Mutating a minibinder against an RsmD family RNA methyltransferase

The target was an RsmD family RNA methyltransferase from Planctomycetia, or possibly one domain of it: MAARSSRRRSNSKKANGPSRAARDPNETSGPTTLRIVGGSFRGRKIAYSGDRTVRPMKDRTREALFNLVGPDVKQMHAIDLFGGTGALAIESISRGAPSATIIERHLPSSRIIRQNLKMLDLEGRIQLIVGNAFAFGKKPDAPTDQPWLVFCCPPYRFFQDKRDELVELVENLYQLAPATSQIVVEAEIGFDFQTLPFAEWDCRTYAPALIGIADKPGPEDDA

The starting design was a 92-residue minibinder: MSYRTVHNKVSSLVKIVEKGKLNSLESIDFGIYRLENYLRRLERLLKKLKKSKKSKKAKKKLRKKIRRMMRRARRAIRRLKRKYEDVKRKEQ

Co-folded model of the target and the binder:
Amino acid sequence: MAARSSRRRSNSKKANGPSRAARDPNETSGPTTLRIVGGSFRGRKIAYSGDRTVRPMKDRTREALFNLVGPDVKQMHAIDLFGGTGALAIESISRGAPSATIIERHLPSSRIIRQNLKMLDLEGRIQLIVGNAFAFGKKPDAPTDQPWLVFCCPPYRFFQDKRDELVELVENLYQLAPATSQIVVEAEIGFDFQTLPFAEWDCRTYAPALIGIADKPGPEDDA
Amino acid sequence: MSYRTVHNKVSSLVKIVEKGKLNSLESIDFGIYRLENYLRRLERLLKKLKKSKKSKKAKKKLRKKIRRMMRRARRAIRRLKRKYEDVKRKEQ
């Protein structure tokens, strides 16, 4: 349905705030587009549902994160474990990553991601896996001949509801990641990164998020 | 974390700072924080080197390399701290 498609709203998602009453129900889901903030697609807009349960990382936080990764992204395969909008994978490609994988289990979100990939002609460079990130993490289908840039940015409730699964997911990916890979975790404020003791985390708060970055060591050539 | 890994990460981040690529309060702050963490890792490497079985010559060479990298990180941190205040005034 064109009208349903243009709205991109889940009927079961009533989490949008009360200021969403413009049409009676004048619900306007939050912003329905996101801006790519750097690289070859800078300024391009991608669609997302506006569903409050799919909250993309703020533009300023995304910009900060990718500027800190810098040109190293050009050597990396990005992996976006909780795709949502696909913005993190698309931003990675925009900044020069050769390829990316997006995992998203929510069918309406996956359809929007496919639309964005088609619009940007990225279907050949970004693999969308409609499925469970926790299953992906056990046997990741990703290239192993280049370092990874892994984004673990789940819904905040998963840090309570699925803590053990998140720990296993991040640990498995950290252990399997090629040398010089980076793992980025977005958590809610208050999350204790000692819960992820297998890596040394650089953690910083950028409300409403707590961002952790871990580096996978490169080859050791001296003992 | 090995010296080679810390060296490569510090060098990469210092170059990003020198090229003026960190321009938002969030990115500048995160850059300072990551450089400060790398400084702590370099400090741990100096302590580990002191206790190692390497020759006195080898220890002296590696200690100089580590201290040079620490000076580069400190310089980049100072530059970022100044830039943070400048950007903060503009965004106030």

The target's site combined a helical face, from Arg60 to Asp72, with strands carrying Asp202, Arg204, Tyr206, Ile213 and Asp215. Nonpolar residues such as Ala64, Leu68 and Ile213 thus shared it with basic and acidic ones. The binder met this surface with its first two helices and the loop between them. All structures and binding effects here are a prediction model's presumably reasonable guesses, and none was measured. Each mutant was made from, and compared with, the best binder so far, called the incumbent.

Per the model, binding after Ile16→Trp/Arg34→Tyr fell far below that of the starting design. Binder Ile16 had rested against target Pro71, while binder Arg34 had formed salt bridges with target Asp202 and Asp215. Tyrosine cannot replace that charge, and tryptophan may have been too bulky, but the mutant could not be placed reliably and neither mutation was tested alone.

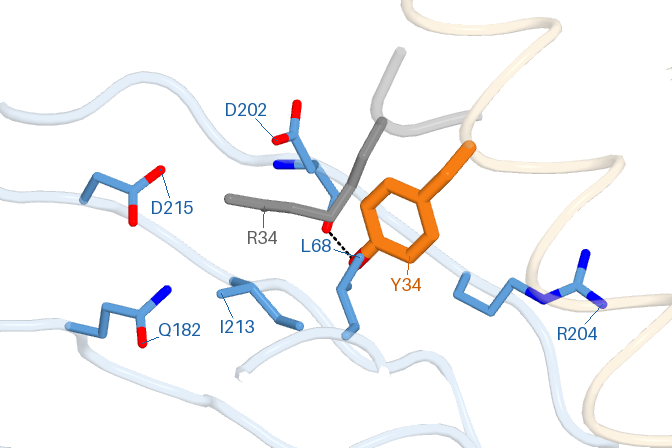
Arg34→Tyr, with the old side chain gray, the new one orange, and target residues including Asp202, Ile213 and Asp215 blue. These views use one predicted model apiece and draw its polar contacts as dashes; the text counts only contacts that most of the models share.

Lys9→Arg/Leu22→Phe likely made the binder tighter, and this mutant became the incumbent. Binder Lys9 had paired with target Asp215. Arginine, whose broad charged group can serve several partners, kept that bridge, added one to target Asp72 and hydrogen-bonded to the backbone of Thr180. Binder Phe22 covered target Asn67 and Leu68, as leucine had. The richer arginine network suggested an explanation, though either mutation could have contributed.

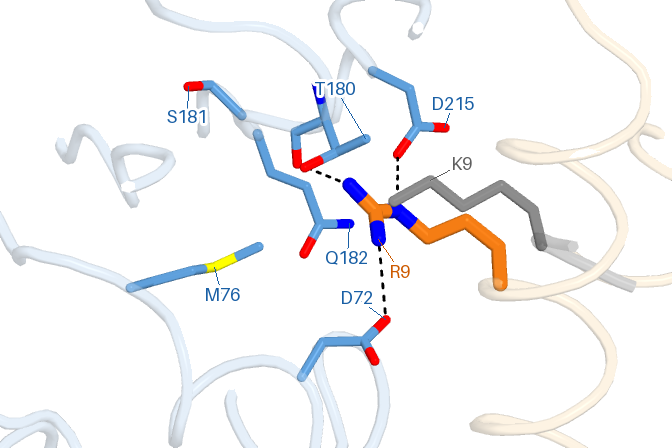
Lys9→Arg beside target Asp72, Thr180, Gln182 and Asp215.

For Ser2→Gly/Lys21→Glu, the computation gave much weaker binding. Binder position 2 exchanged a hydrogen bond to the backbone of target Pro219 for one from its own backbone to Glu220. Binder position 21 kept its backbone bond to target Asn67 despite the reversed charge, while binder Ile16 lost touch with that residue. These modest shifts did not readily explain so large a drop.

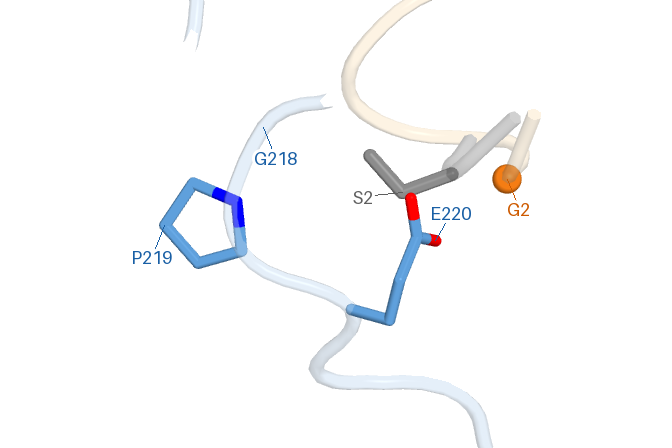
Ser2→Gly beside target Gly218, Pro219 and Glu220.

The Ser2→Gly mutant was then assessed alone, and its predicted binding was weaker than the incumbent's. The bond to target Pro219 disappeared, and glycine only grazed Glu220. Losing the hydroxyl and loosening the backbone may both have cost something. The milder decline implied that Lys21→Glu had added to the previous penalty.

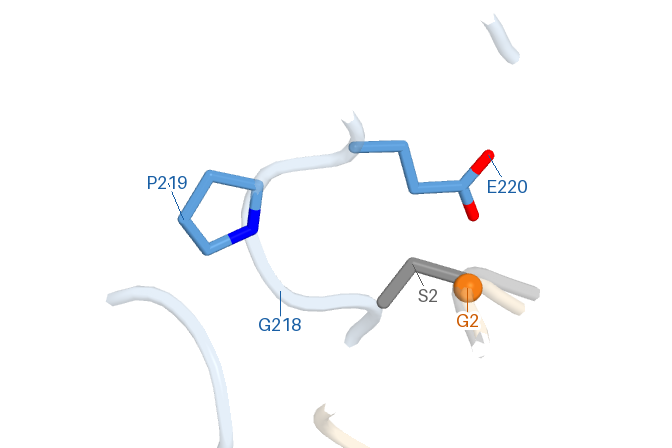
Ser2→Gly as a single mutation, with target Gly218, Pro219 and Glu220.

After Asp29→Glu/Arg34→Ala, modelled binding moved sharply downward, and no dependable bound arrangement emerged. Binder Asp29 had formed a salt bridge with target Arg204, and glutamate kept the charge on a longer arm. Alanine, however, could not reproduce binder Arg34's bridges to target Asp202 and Asp215, making it the likelier cause.

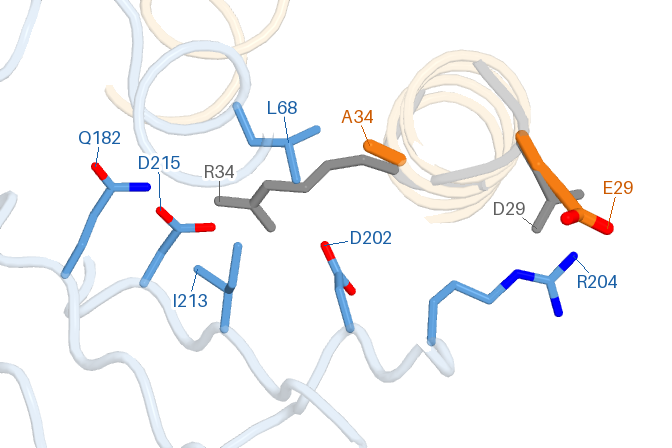
Asp29→Glu/Arg34→Ala laid onto the earlier design's pose, with target Asp202, Arg204 and Asp215.

Ser24→Leu/Phe30→Asp was predicted to make a far looser binder, which the model could not position with confidence. Binder Ser24 had hydrogen-bonded to target Tyr206, and binder Phe30 had nestled against target Leu68, Arg204, Ile211 and Ile213. Burying a carboxylate in mostly nonpolar surroundings is costly, so suspicion fell on the aspartate, although its effect was not isolated.

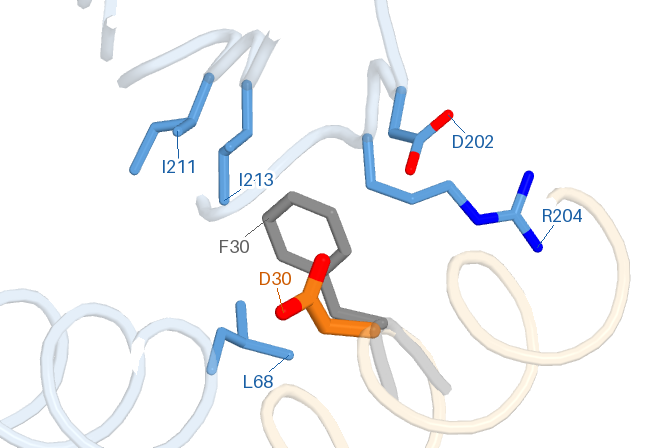
Phe30→Asp laid onto the earlier design's pose, with target Leu68, Ile211 and Ile213.

The computed result for Met1→Lys was much weaker binding. The binder's first residue had lain against target Asp215, where a lysine might seem a natural partner, yet the mutant had no trustworthy placement. Extra positive charge near binder Arg9 and Arg34, already paired with that aspartate, may have been unwelcome, but the contacts left the cause open.

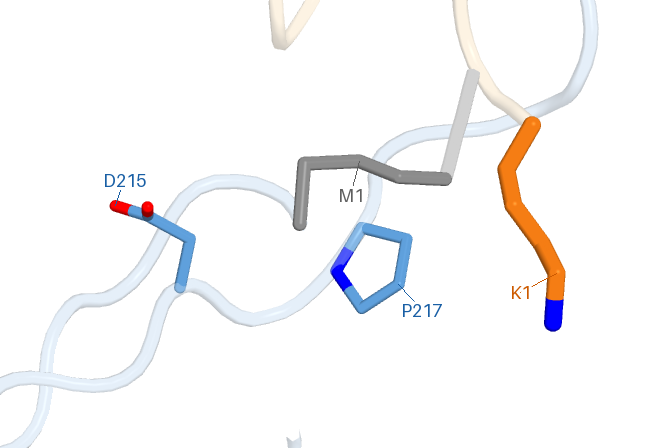
Met1→Lys beside target Asp215 and Pro217.

When the Ser24→Ile mutant was assessed, its predicted binding was stronger, and it became the incumbent. This binder loop residue gave up its hydrogen bond to target Tyr206 and leaned instead on Arg60 and Glu63, presumably on the hydrocarbon portions of their side chains. Target Tyr206 found other partners in binder Asp29 and the backbone of Phe30, which may have offset the lost bond.

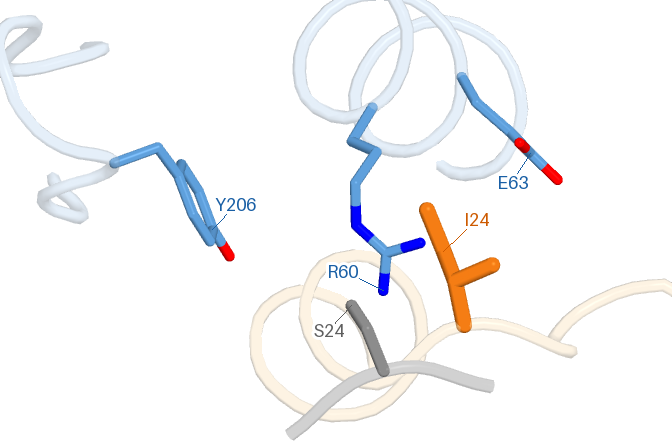
Ser24→Ile beside target Arg60, Glu63 and Tyr206.

Per the model, binding after Glu26→Met/Tyr33→Trp moved upward, and both second-helix mutations were carried forward. Binder Met26 surrendered glutamate's salt bridge to target Arg60, but still lay against Arg60 and Tyr206 and now reached Thr61 and Ala64. Binder Trp33 kept tyrosine's contacts along target Asp202 to Arg204, including the hydrogen bond to the Cys203 backbone, and extended to Ile213. Broader nonpolar contact plausibly outweighed the lost charge pair.

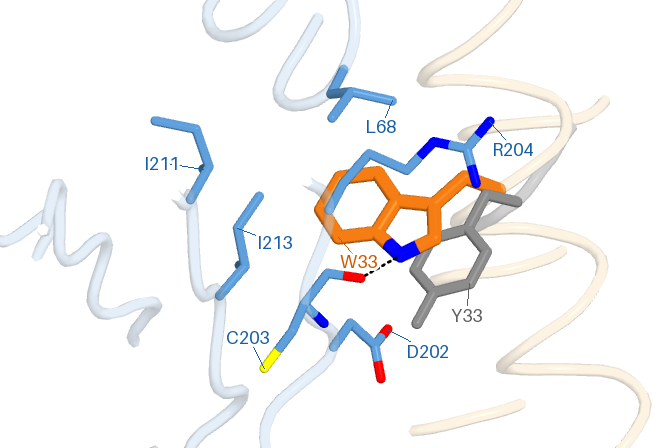
Tyr33→Trp beside target Asp202, Cys203, Arg204 and Ile213.

Phe30→Leu/Tyr38→Trp was expected to leave the binder much looser than the incumbent. Binder Leu30 retained most of phenylalanine's neighbours but no longer reached target Leu65. Binder Trp38 still touched target Asp215, though without tyrosine's hydrogen bond, and binder Arg34 lost a bond to target Gln182. Poorer filling, a thinner polar network or both could have been responsible.

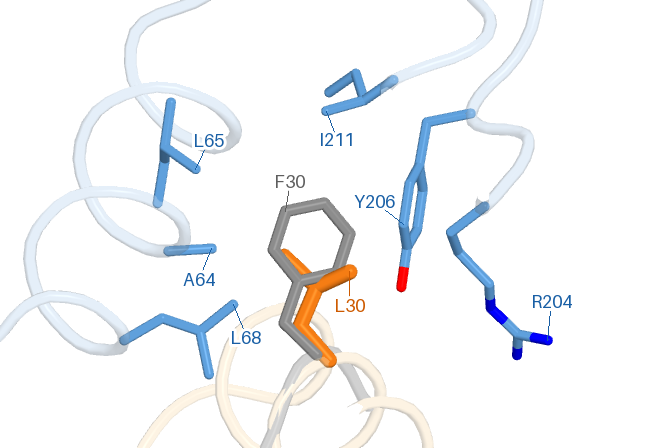
Phe30→Leu beside target Ala64, Leu65, Leu68 and Tyr206.

For the reversion Met26→Glu, computed binding was far weaker. The salt bridge to target Arg60 returned, while contact with Thr61 and Ala64 vanished. This single mutation showed that methionine mattered with binder Trp33 present, probably because the bridge could not repay the cost of stripping water from glutamate. It did not establish any benefit from the tryptophan itself.

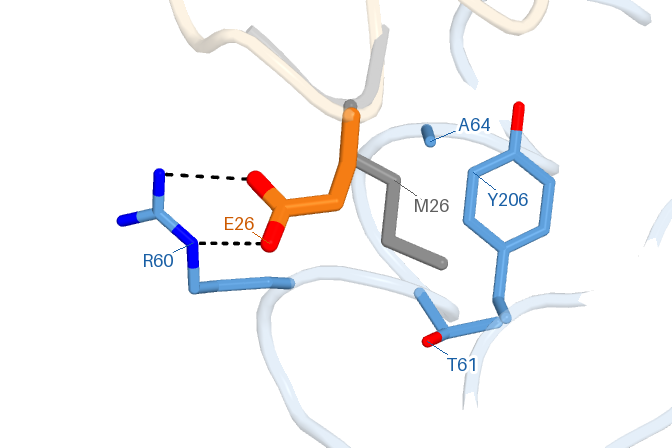
Met26→Glu beside target Arg60, Thr61, Ala64 and Tyr206.

The Arg34→Leu mutant was assessed next, and its modelled binding was far below the incumbent's, with no reliable docking. Leucine might have preserved nonpolar contact with target Leu68 and Ile213, but could neither bridge Asp202 and Asp215 nor hydrogen-bond to Gln182. Binder Arg34 therefore mattered in its own right, consistent with the earlier tyrosine and alanine mutants.

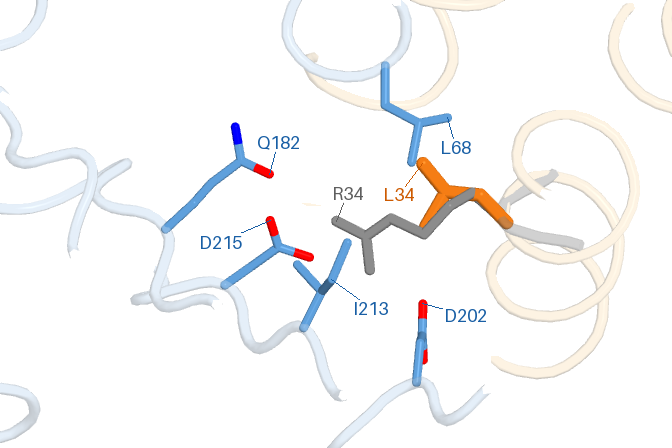
Arg34→Leu laid onto the earlier design's pose, with target Gln182, Asp202 and Asp215.

After Asn8→Gln, predicted binding moved downward. Asn8, in the binder's first helix, had no lasting target contact, and the longer glutamine merely brushed target Asp72 and Thr180. Elsewhere, binder Phe22 slipped off target Leu68, while binder Asn37 gained a hydrogen bond to target Asp202. These mixed changes offered no clear cause.

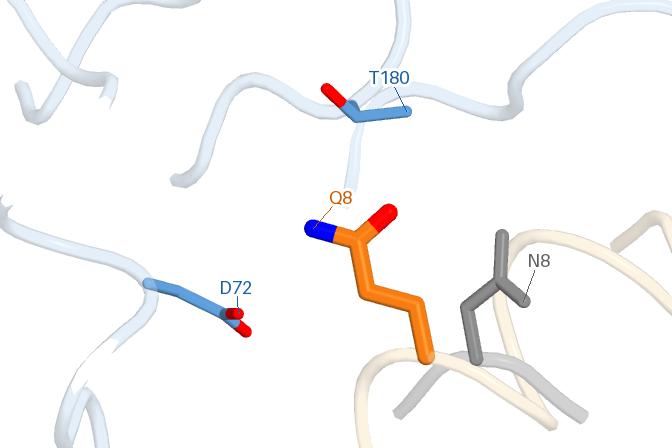
Asn8→Gln beside target Asp72 and Thr180.

Asn8→Gln/Met26→Glu made a far looser binder in the prediction. Binder Gln8 again hardly met the target, and Glu26 again traded contact with target Thr61 and Ala64 for the Arg60 bridge. Each mutation had been unfavorable alone, and combining them brought no rescue.

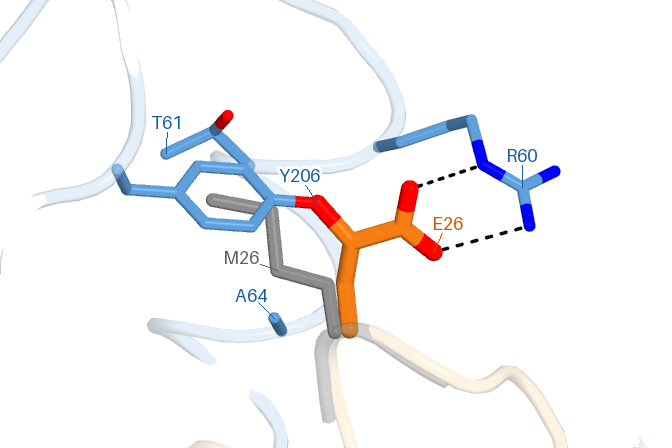
Met26→Glu in this double mutant, with target Arg60, Thr61, Ala64 and Tyr206.

For Lys21→Asp/Met26→Glu, the computation returned much weaker binding. Binder position 21 only skimmed target Asn67 with either side chain. Binder Glu26 regained the Arg60 bridge and a backbone hydrogen bond to target Tyr206, but lost Thr61 and Ala64. Binder Phe30 shifted from target Leu65 toward Ile211 and Ile213, and binder Trp33 lost Ile213. Removing methionine could have sufficed, so the aspartate's share remained unknown.

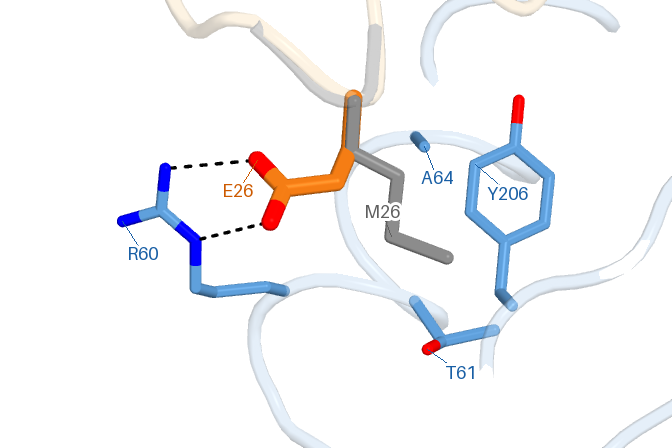
Met26→Glu from this pair of mutations, with target Arg60, Thr61, Ala64 and Tyr206.

The best design overall carried Lys9→Arg/Leu22→Phe/Ser24→Ile/Glu26→Met/Tyr33→Trp and was predicted to bind far better than the start: MSYRTVHNRVSSLVKIVEKGKFNILMSIDFGIWRLENYLRRLERLLKKLKKSKKSKKAKKKLRKKIRRMMRRARRAIRRLKRKYEDVKRKEQ

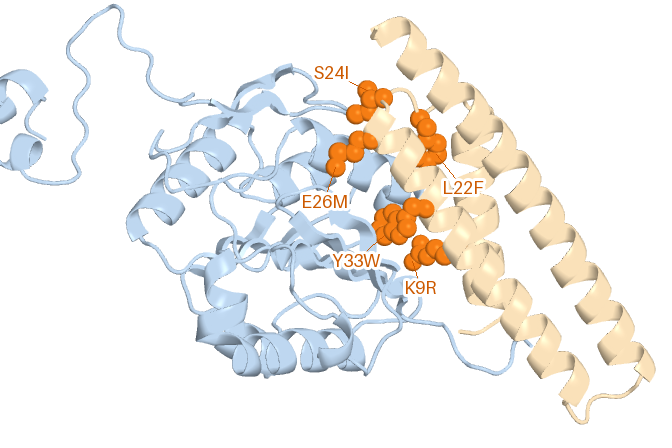
The final complex, with the target pale blue, the binder pale orange and side chains that differ from the start as orange spheres.

The predictions favored a binder that offered nonpolar side chains to the target's helical face and neighbouring strands. The clearest cases were binder Ile24, against target Arg60 and Glu63, and binder Met26, reaching target Thr61 and Ala64. Each outperformed a residue that made a polar bond. Aromatic rings at binder positions 22, 30 and 33 also appeared suitable, although that evidence came from paired mutations.

Opposite the target's acidic residues, the predictions favored arginine, above all at binder position 34, spanning target Asp202 and Asp215, and probably at position 9, spanning Asp72 and Asp215. They also favored leaving binder Met1, Ser2 and Asn8 alone and, less certainly, keeping Tyr38. They argued against removing Arg34, against glutamate at position 26 even with its salt bridge, and, more tentatively, against acidic side chains at positions 21 and 30.